# Side-chain replacements in a nanobody against an ArsR-type protein

The target is an HTH arsR-type domain-containing protein from Tepidibacillus.

Target sequence: MNEIEKQAEILKILGDKTRLTIFSLLKVRELCVCELTDLLDVSQPAISQHLRKLKLLNLVKERKVGQWVHYSIRKPNEDELLLKSIIDHLPDMTSMIMILDQGKSCNFSEAKK

Starting nanobody, numbered sequentially along the chain: QVQLVESGGGLVRPGGSLRLSCAASGSISRLNVMGWYRQAPGKQRELVARIFRKGSTYYADSVKGRFTISRDNAKNAVYLQMNSLKPEDTAVYYCNAINIFSGGGEYWGQGTQVTVSS

Predicted complex (target, then binder):
Amino acid sequence: MNEIEKQAEILKILGDKTRLTIFSLLKVRELCVCELTDLLDVSQPAISQHLRKLKLLNLVKERKVGQWVHYSIRKPNEDELLLKSIIDHLPDMTSMIMILDQGKSCNFSEAKK
Amino acid sequence: QVQLVESGGGLVRPGGSLRLSCAASGSISRLNVMGWYRQAPGKQRELVARIFRKGSTYYADSVKGRFTISRDNAKNAVYLQMNSLKPEDTAVYYCNAINIFSGGGEYWGQGTQVTVSS
Repeated sequence: MNEIEKQAEILKILGDKTRLTIFSLLKVRELCVCELTDLLDVSQPAISQHLRKLKLLNLVKERKVGQWVHYSIRKPNEDELLLKSIIDHLPDMTSMIMILDQGKSCNFSEAKK
Repeated sequence: QVQLVESGGGLVRPGGSLRLSCAASGSISRLNVMGWYRQAPGKQRELVARIFRKGSTYYADSVKGRFTISRDNAKNAVYLQMNSLKPEDTAVYYCNAINIFSGGGEYWGQGTQVTVSS
């Protein structure tokens, strides 16, 4: 994929309001699908589809622990200036993540995939 | 652009019950998270209970088993059923709501007084 095709695909995939919101939340810390489902009020299949699109472009990483999948932003390489700039300009979602931490909306023993 | 209006506060004797209500007006957006905080005189505001739009709940340890939070998504309303009230529950109770798609917009009510006393 040449540089123009690569940048166009990043902009296309991040140009979705819900997907960009997910990406902005993942900038703060690793999240699982259940946390995203609760916080965004979007169906679990829809969240999973958004995350799959991000993963296919290598914008996020998966971490599997048993049956649970956690997602985080992949740190951009030094030469990925567009992606780095997008990440730097995302809204600060730290207060929203603090709500999840206080509320314990999801944990491995109670949440069922 | 969103106004939260609390109701249902008042004076009640220990062991009594109250039901707080909070309705959002002016909102056409989803309120992803709604909840109740309280602040007693001379104390910091503390989280009492929280409910997500999908129904997941959280309770502070001090109210667990006595208070029940619920919401009506069609009305953008949140409720707090407070049973077995104690004098230490005396506080101003604040409704709180969050629209995550507006960049994390957070809204607060003006508060309703709950007084538990003999």

All structures and binding outcomes here are computed rather than measured.

## Step 1

The first replacement is G to F at position 103, in the binder's CDR3, where the glycine just grazes target M93. Predicted binding is essentially unaffected, and the starting design stays. The new ring rests against target P91, but that contact brings no evident gain.

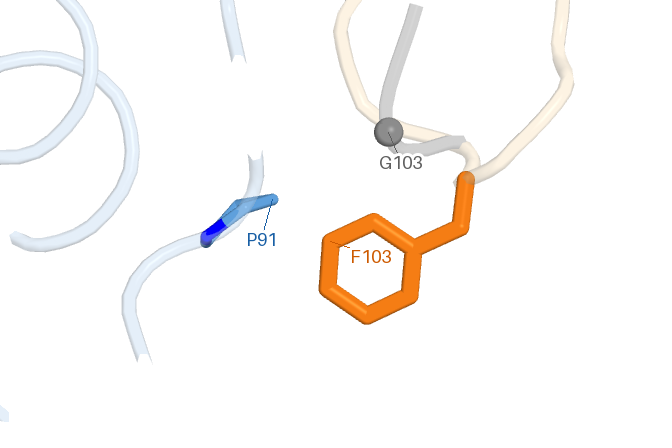
G to F at binder position 103 beside target P91, with the old residue gray, the new one orange and the target blue. The close-ups each come from a single predicted structure, whose polar contacts are dashed; only those that persist from model to model count as bonds in the text.

## Step 2

CDR2 takes F to G at position 52 and S to N at position 56. F52 lies against target D38, L39, I99, L100 and S105, while S56 hydrogen-bonds to target D38. Carrying both replacements, the binder is predicted to interact more weakly than the starting design, which is retained. The variant cannot be placed reliably. Removing the ring may leave a gap, but the asparagine could also contribute.

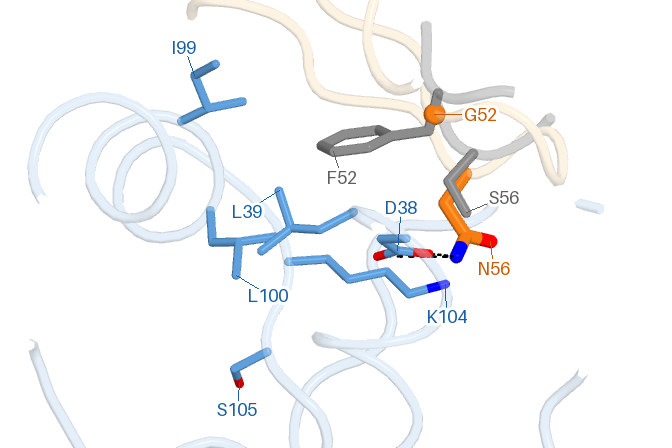
F to G at position 52 and S to N at position 56, with target D38, L39, I99, L100, K104 and S105.

## Step 3

Next is G to A at position 104, a CDR3 glycine that brushes target M96. The variant is predicted to roughly preserve affinity and is not carried forward. Alanine finds no lasting partner on the target, so its methyl group seems tolerated but idle.

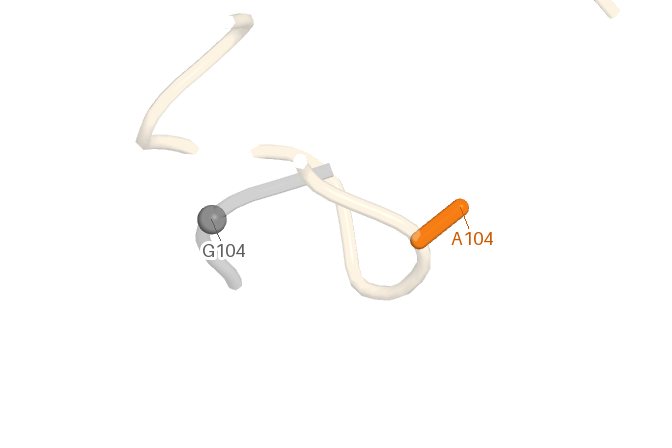
G to A at position 104, with the old binder laid onto the new pose and no target residue near enough to draw.

## Step 4

CDR3 receives I to L at position 98 and I to Y at position 100. I98 touches target M96 and I99, and I100 sits among target L25, L39, L40, M93 and M96. This variant probably binds worse, by the prediction, and is dropped. Its position on the target is uncertain. Tyrosine may be too large and polar for that hydrophobic patch, though its effect cannot be separated from the leucine's.

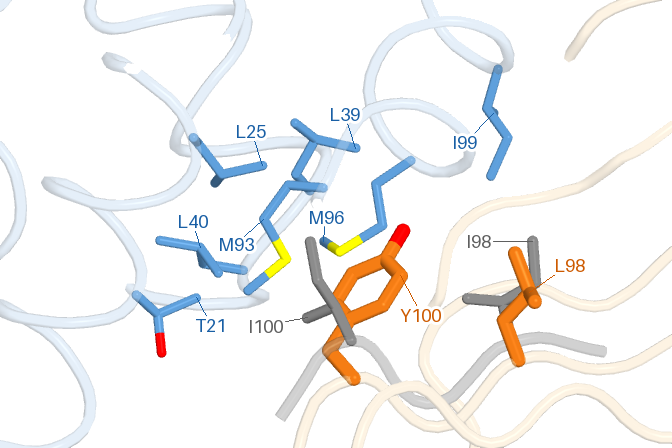
I to L at position 98 and I to Y at position 100, with target T21, L25, L39, L40, M93, M96 and I99.

## Step 5

This step makes F to L at position 52 and S to T at position 56. The old ring spans target D38, L39, I99, L100 and S105, and the serine hydrogen-bonds to D38. With this pair, predicted binding improves, giving a new best design so far.

L52 leans only on target D38, T56 keeps the hydrogen bond, and binder I98 loses touch with target I99, so the contacts do not explain the gain. Perhaps leucine fits more easily, or the branched threonine holds its hydroxyl more steadily.

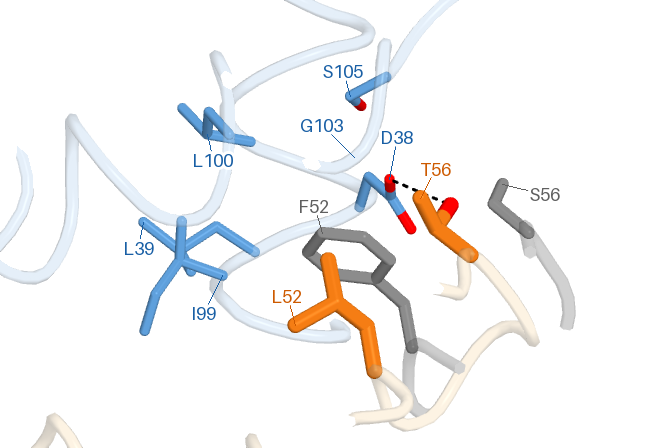
F to L at position 52 and S to T at position 56, with target D38, L39, I99, L100, G103 and S105.

## Step 6

L to E at position 52 comes with F to L at position 101. L52 touches target D38, while F101, in CDR3, covers target K17, T18, T21 and L40. The modelled interaction is far weaker than that of the best design so far, and both are discarded. No dependable structure emerges. A glutamate beside target D38 would plausibly be repelled, and losing the ring may add to the cost.

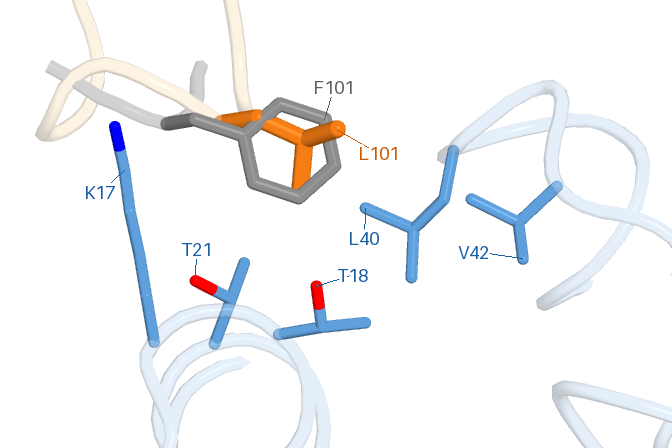
F to L at position 101, with target K17, T18, T21, L40 and V42.

## Step 7

The replacements are R to G at position 30, in CDR1, and R to G at position 50, in CDR2. R30 hydrogen-bonds to the backbone of target D41; R50 lies along target I99 and hydrogen-bonds to Q102. The pair is computed to lower affinity and is not kept. There is no trustworthy pose, but glycine can supply none of those side-chain interactions and may also loosen the loops.

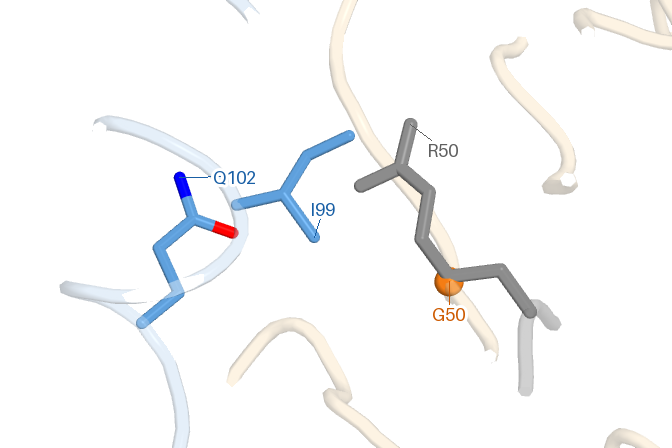
R to G at position 50, with target I99 and Q102.

## Step 8

L to G at position 52 is made alone, at the leucine touching target D38. This variant is expected to bind far worse, so L52 stays. Although the complex is poorly defined, the single change suggests that some bulk is needed here, either to fill space against the target or to support CDR2.

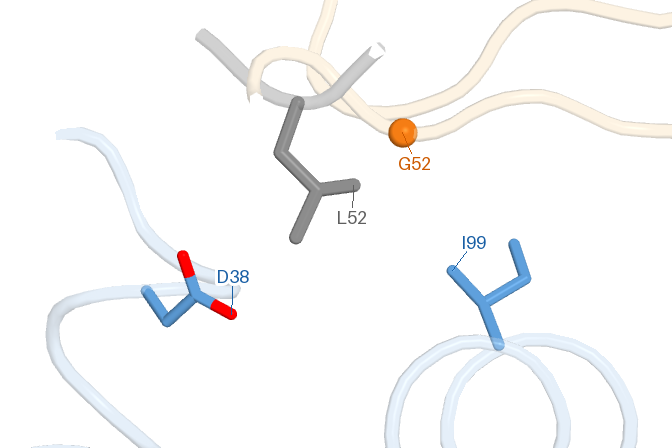
L to G at position 52, with target D38 and I99.

## Step 9

K to M at position 54 changes a CDR2 lysine that rests against target T37 and D41. Predicted binding suffers badly, and the replacement is rejected. The new contacts cannot be assigned. Methionine has roughly lysine's reach without its charge, which points to a need for positive charge near target D41.

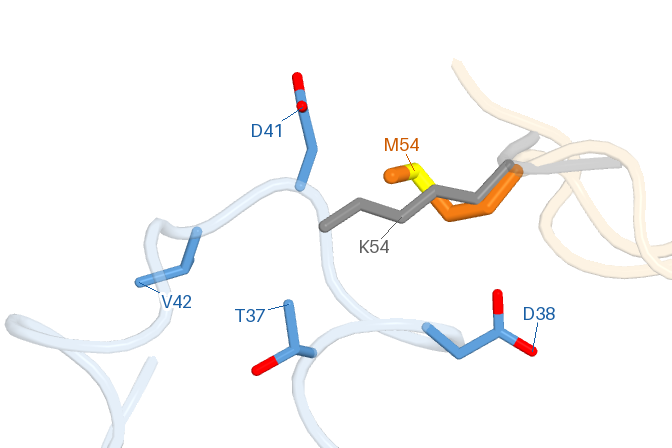
K to M at position 54, with target T37, D38, D41 and V42.

## Step 10

T to S at position 57 alters a CDR2 residue with no persistent target contact. Carrying serine, the binder has a computed interaction about equal to that of the best design so far, which is left unchanged. S57 only skims target G103, so the lost methyl group seems to matter little.

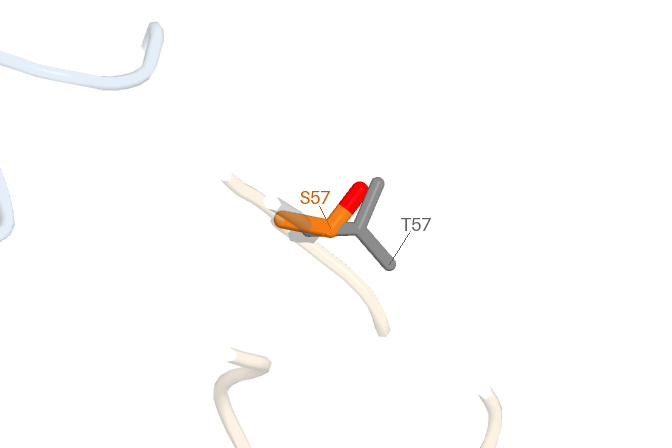
T to S at position 57, with no target residue close enough to show.

## Step 11

T to Y at position 56 is paired with I to N at position 98. T56 hydrogen-bonds to target D38, and I98 meets target M96. The variant is predicted to lower affinity sharply and is set aside. Its binding geometry is unresolved. Tyrosine could crowd the space around target D38, asparagine is a poor partner for methionine, and either or both could be responsible.

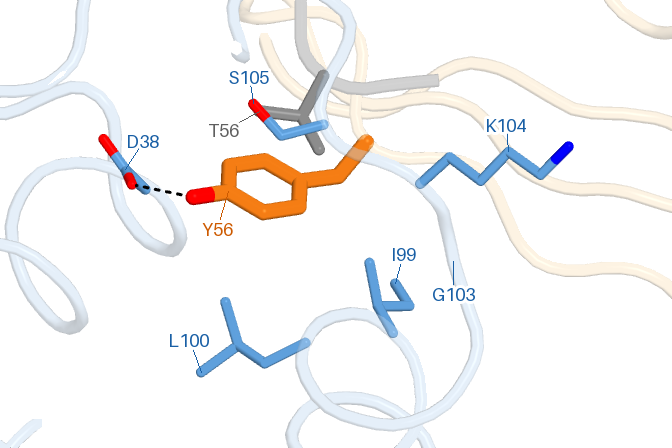
T to Y at position 56, with target D38, I99, L100, G103, K104 and S105.

## Step 12

Here L to I at position 52 accompanies F to L at position 101. L52 contacts target D38, and F101 contacts target K17, T18, T21 and L40. The prediction is that this variant probably binds worse, and it goes no further. Without a reliable pose, the cause could be isoleucine's branching near the backbone, the missing aromatic face, or both.

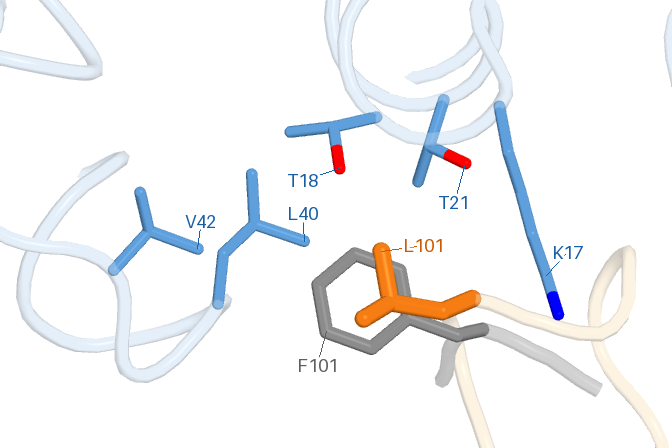
The F to L replacement at position 101, among target K17, T18, T21, L40 and V42.

## Step 13

I to K at position 100 changes the side chain nestled among target L25, L39, L40 and M96. Modelled binding suffers greatly, and the lysine is not kept. The binder has no convincing placement, but the likely reason is the cost of burying a charge among leucines and methionine.

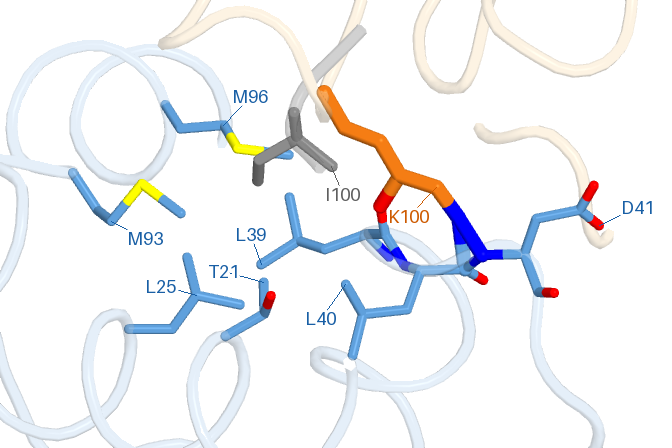
I to K at position 100, with target T21, L25, L39, L40, D41, M93 and M96.

## Step 14

Y to T at position 58, in CDR2, comes with I to V at position 100. Y58 lies against target Q102, and I100 against target L25, L39, L40 and M96. With both, the binder forms a stronger predicted interaction and becomes the best design so far.

T58 still touches target Q102, while V100 keeps target L39, L40 and M96 but no longer reaches L25. Smaller side chains may let the surfaces settle together, though neither replacement can be credited alone.

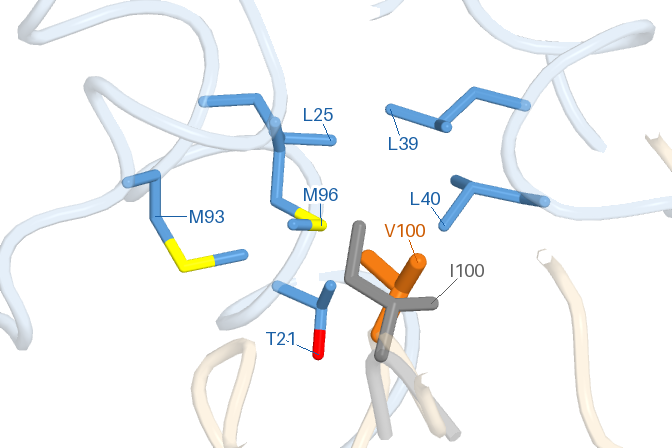
I to V at position 100, with target T21, L25, L39, L40, M93 and M96.

## Step 15

G to L at position 105 changes a CDR3 glycine that makes no regular contact with the target. The variant is computed to enhance affinity and is now the best design so far. Leucine makes no regular contact either, so the interface offers no explanation. It may restrict the loop to a useful shape.

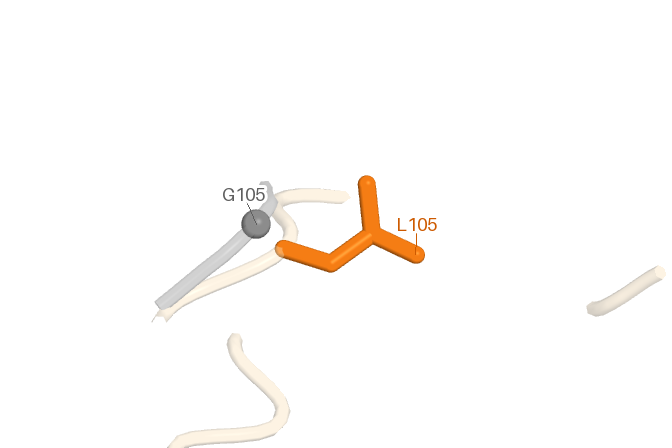
G to L at binder position 105, with no target residue near enough to appear.

## Step 16

F to L at position 101 is now made by itself, with the ring lying over target T18, T21 and L40. The leucine variant is expected to bind worse, so F101 stays. L101 touches the same residues, suggesting that a broad, flat ring covers them better. This replacement may therefore account for some of the losses in steps 6 and 12.

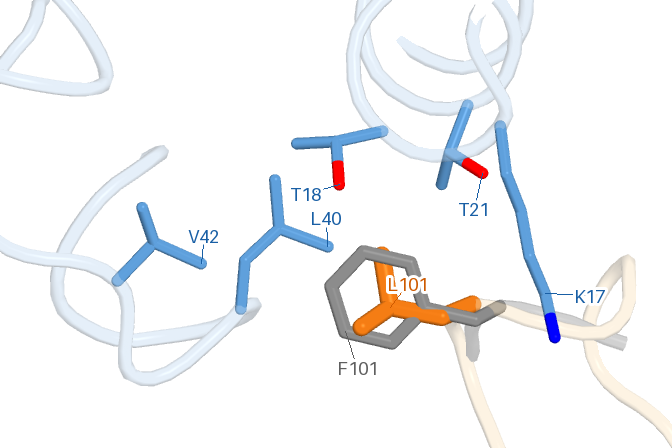
F to L at position 101, beside target K17, T18, T21, L40 and V42.

## Step 17

K to R at position 54 replaces a lysine that now touches only target D41. Predicted binding improves, making this the best design so far. R54 lies against target T37 and D41, forms a salt bridge with D41 and hydrogen-bonds to the T37 backbone. Its guanidinium group apparently keeps the charge that methionine lacks while offering more hydrogen-bond donors than lysine.

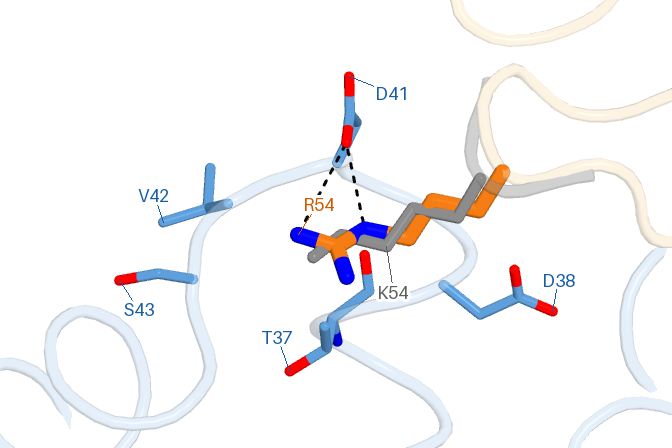
K to R at position 54, with target T37, D38, D41, V42 and S43.

## Step 18

R to T at position 50 changes the arginine that runs along target I99 and hydrogen-bonds to Q102. The computed interaction is weaker than that of the best design so far, and R50 is retained. T50 hardly reaches target I99 and loses the hydrogen bond. Binder L52 gains a contact with target L39, but that seems not to make up for arginine's reach.

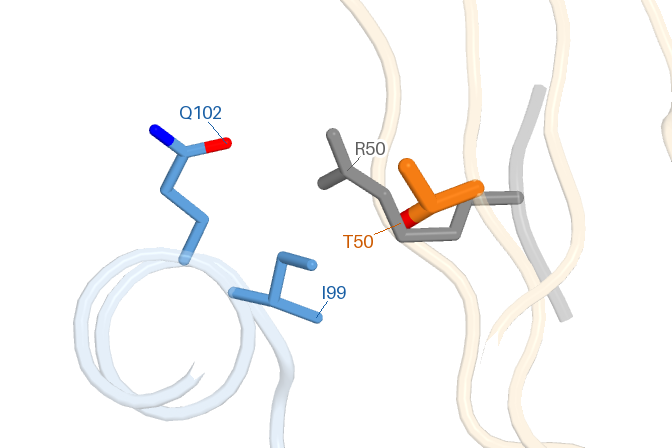
R to T at position 50, with target I99 and Q102.

## Step 19

G to I at position 104 replaces a glycine in light contact with target M93 and M96. The variant is predicted to lower affinity greatly and is dropped. I104 has no stable target contact, so the cause is not obvious. Since alanine is tolerated in the starting design, a larger, β-branched side chain may distort CDR3.

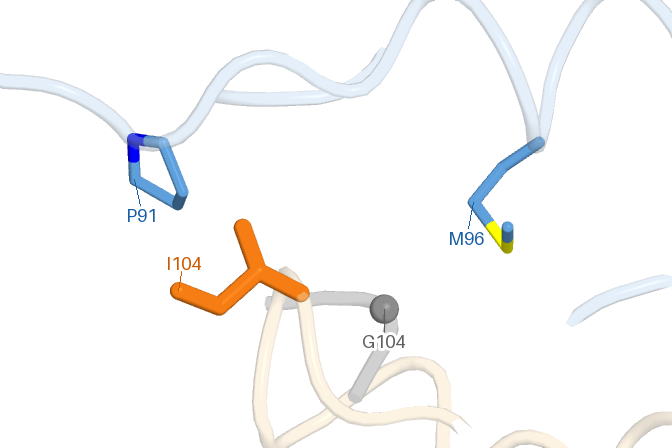
G to I at position 104, with target P91 and M96.

## The resulting design

The best design overall comes from step 17 and is predicted to bind far better than the start, with a confidently modelled interface. It carries F to L at position 52, K to R at 54, S to T at 56, Y to T at 58, I to V at 100 and G to L at 105.

Final sequence: QVQLVESGGGLVRPGGSLRLSCAASGSISRLNVMGWYRQAPGKQRELVARILRRGTTTYADSVKGRFTISRDNAKNAVYLQMNSLKPEDTAVYYCNAINVFSGGLEYWGQGTQVTVSS

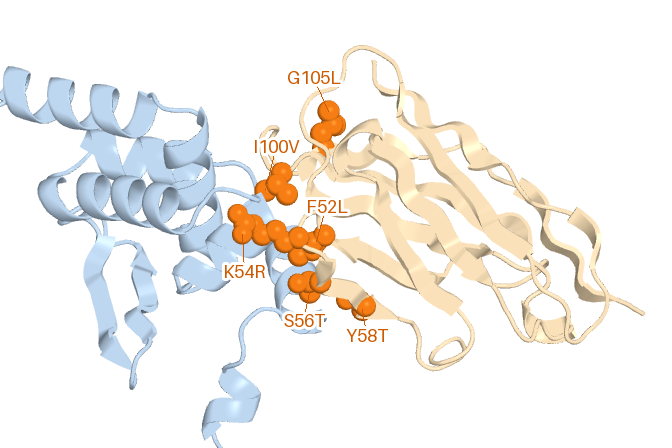
The final complex, with the target pale blue, the binder pale orange and side chains that differ from the start as orange spheres.

## What this target wants from a binder

Along target T37 to D41, the predictions favor positive charge and hydrogen-bond donors. Binder R53 and R54 form salt bridges with target D41, and position 54 prefers arginine to lysine, with methionine far behind. Binder R30 and N32 hydrogen-bond to the backbone of this stretch. Beside target D38, the favored binder combination is leucine at 52 and a small hydroxyl-bearing side chain, threonine, at 56.

On the neighboring helical surfaces, they favor well-sized hydrophobic groups. Binder V100 meets target L39, L40 and M96, binder I98 meets M96, and the ring of binder F101 covers target T18, T21 and L40. Binder V33 and the long R50 lie against target I99, while R50 and the compact T58 engage target Q102. Leucine at binder position 105 also helps, apparently indirectly.

The predictions argue against glycine at binder position 52, losing the charge at 54, adding a charge at 100, shortening R50, trading F101 for leucine and putting a bulky branched residue at 104. Glutamate at 52, tyrosine at 56 or 100 and asparagine at 98 are also suspect, though each appears only alongside another replacement.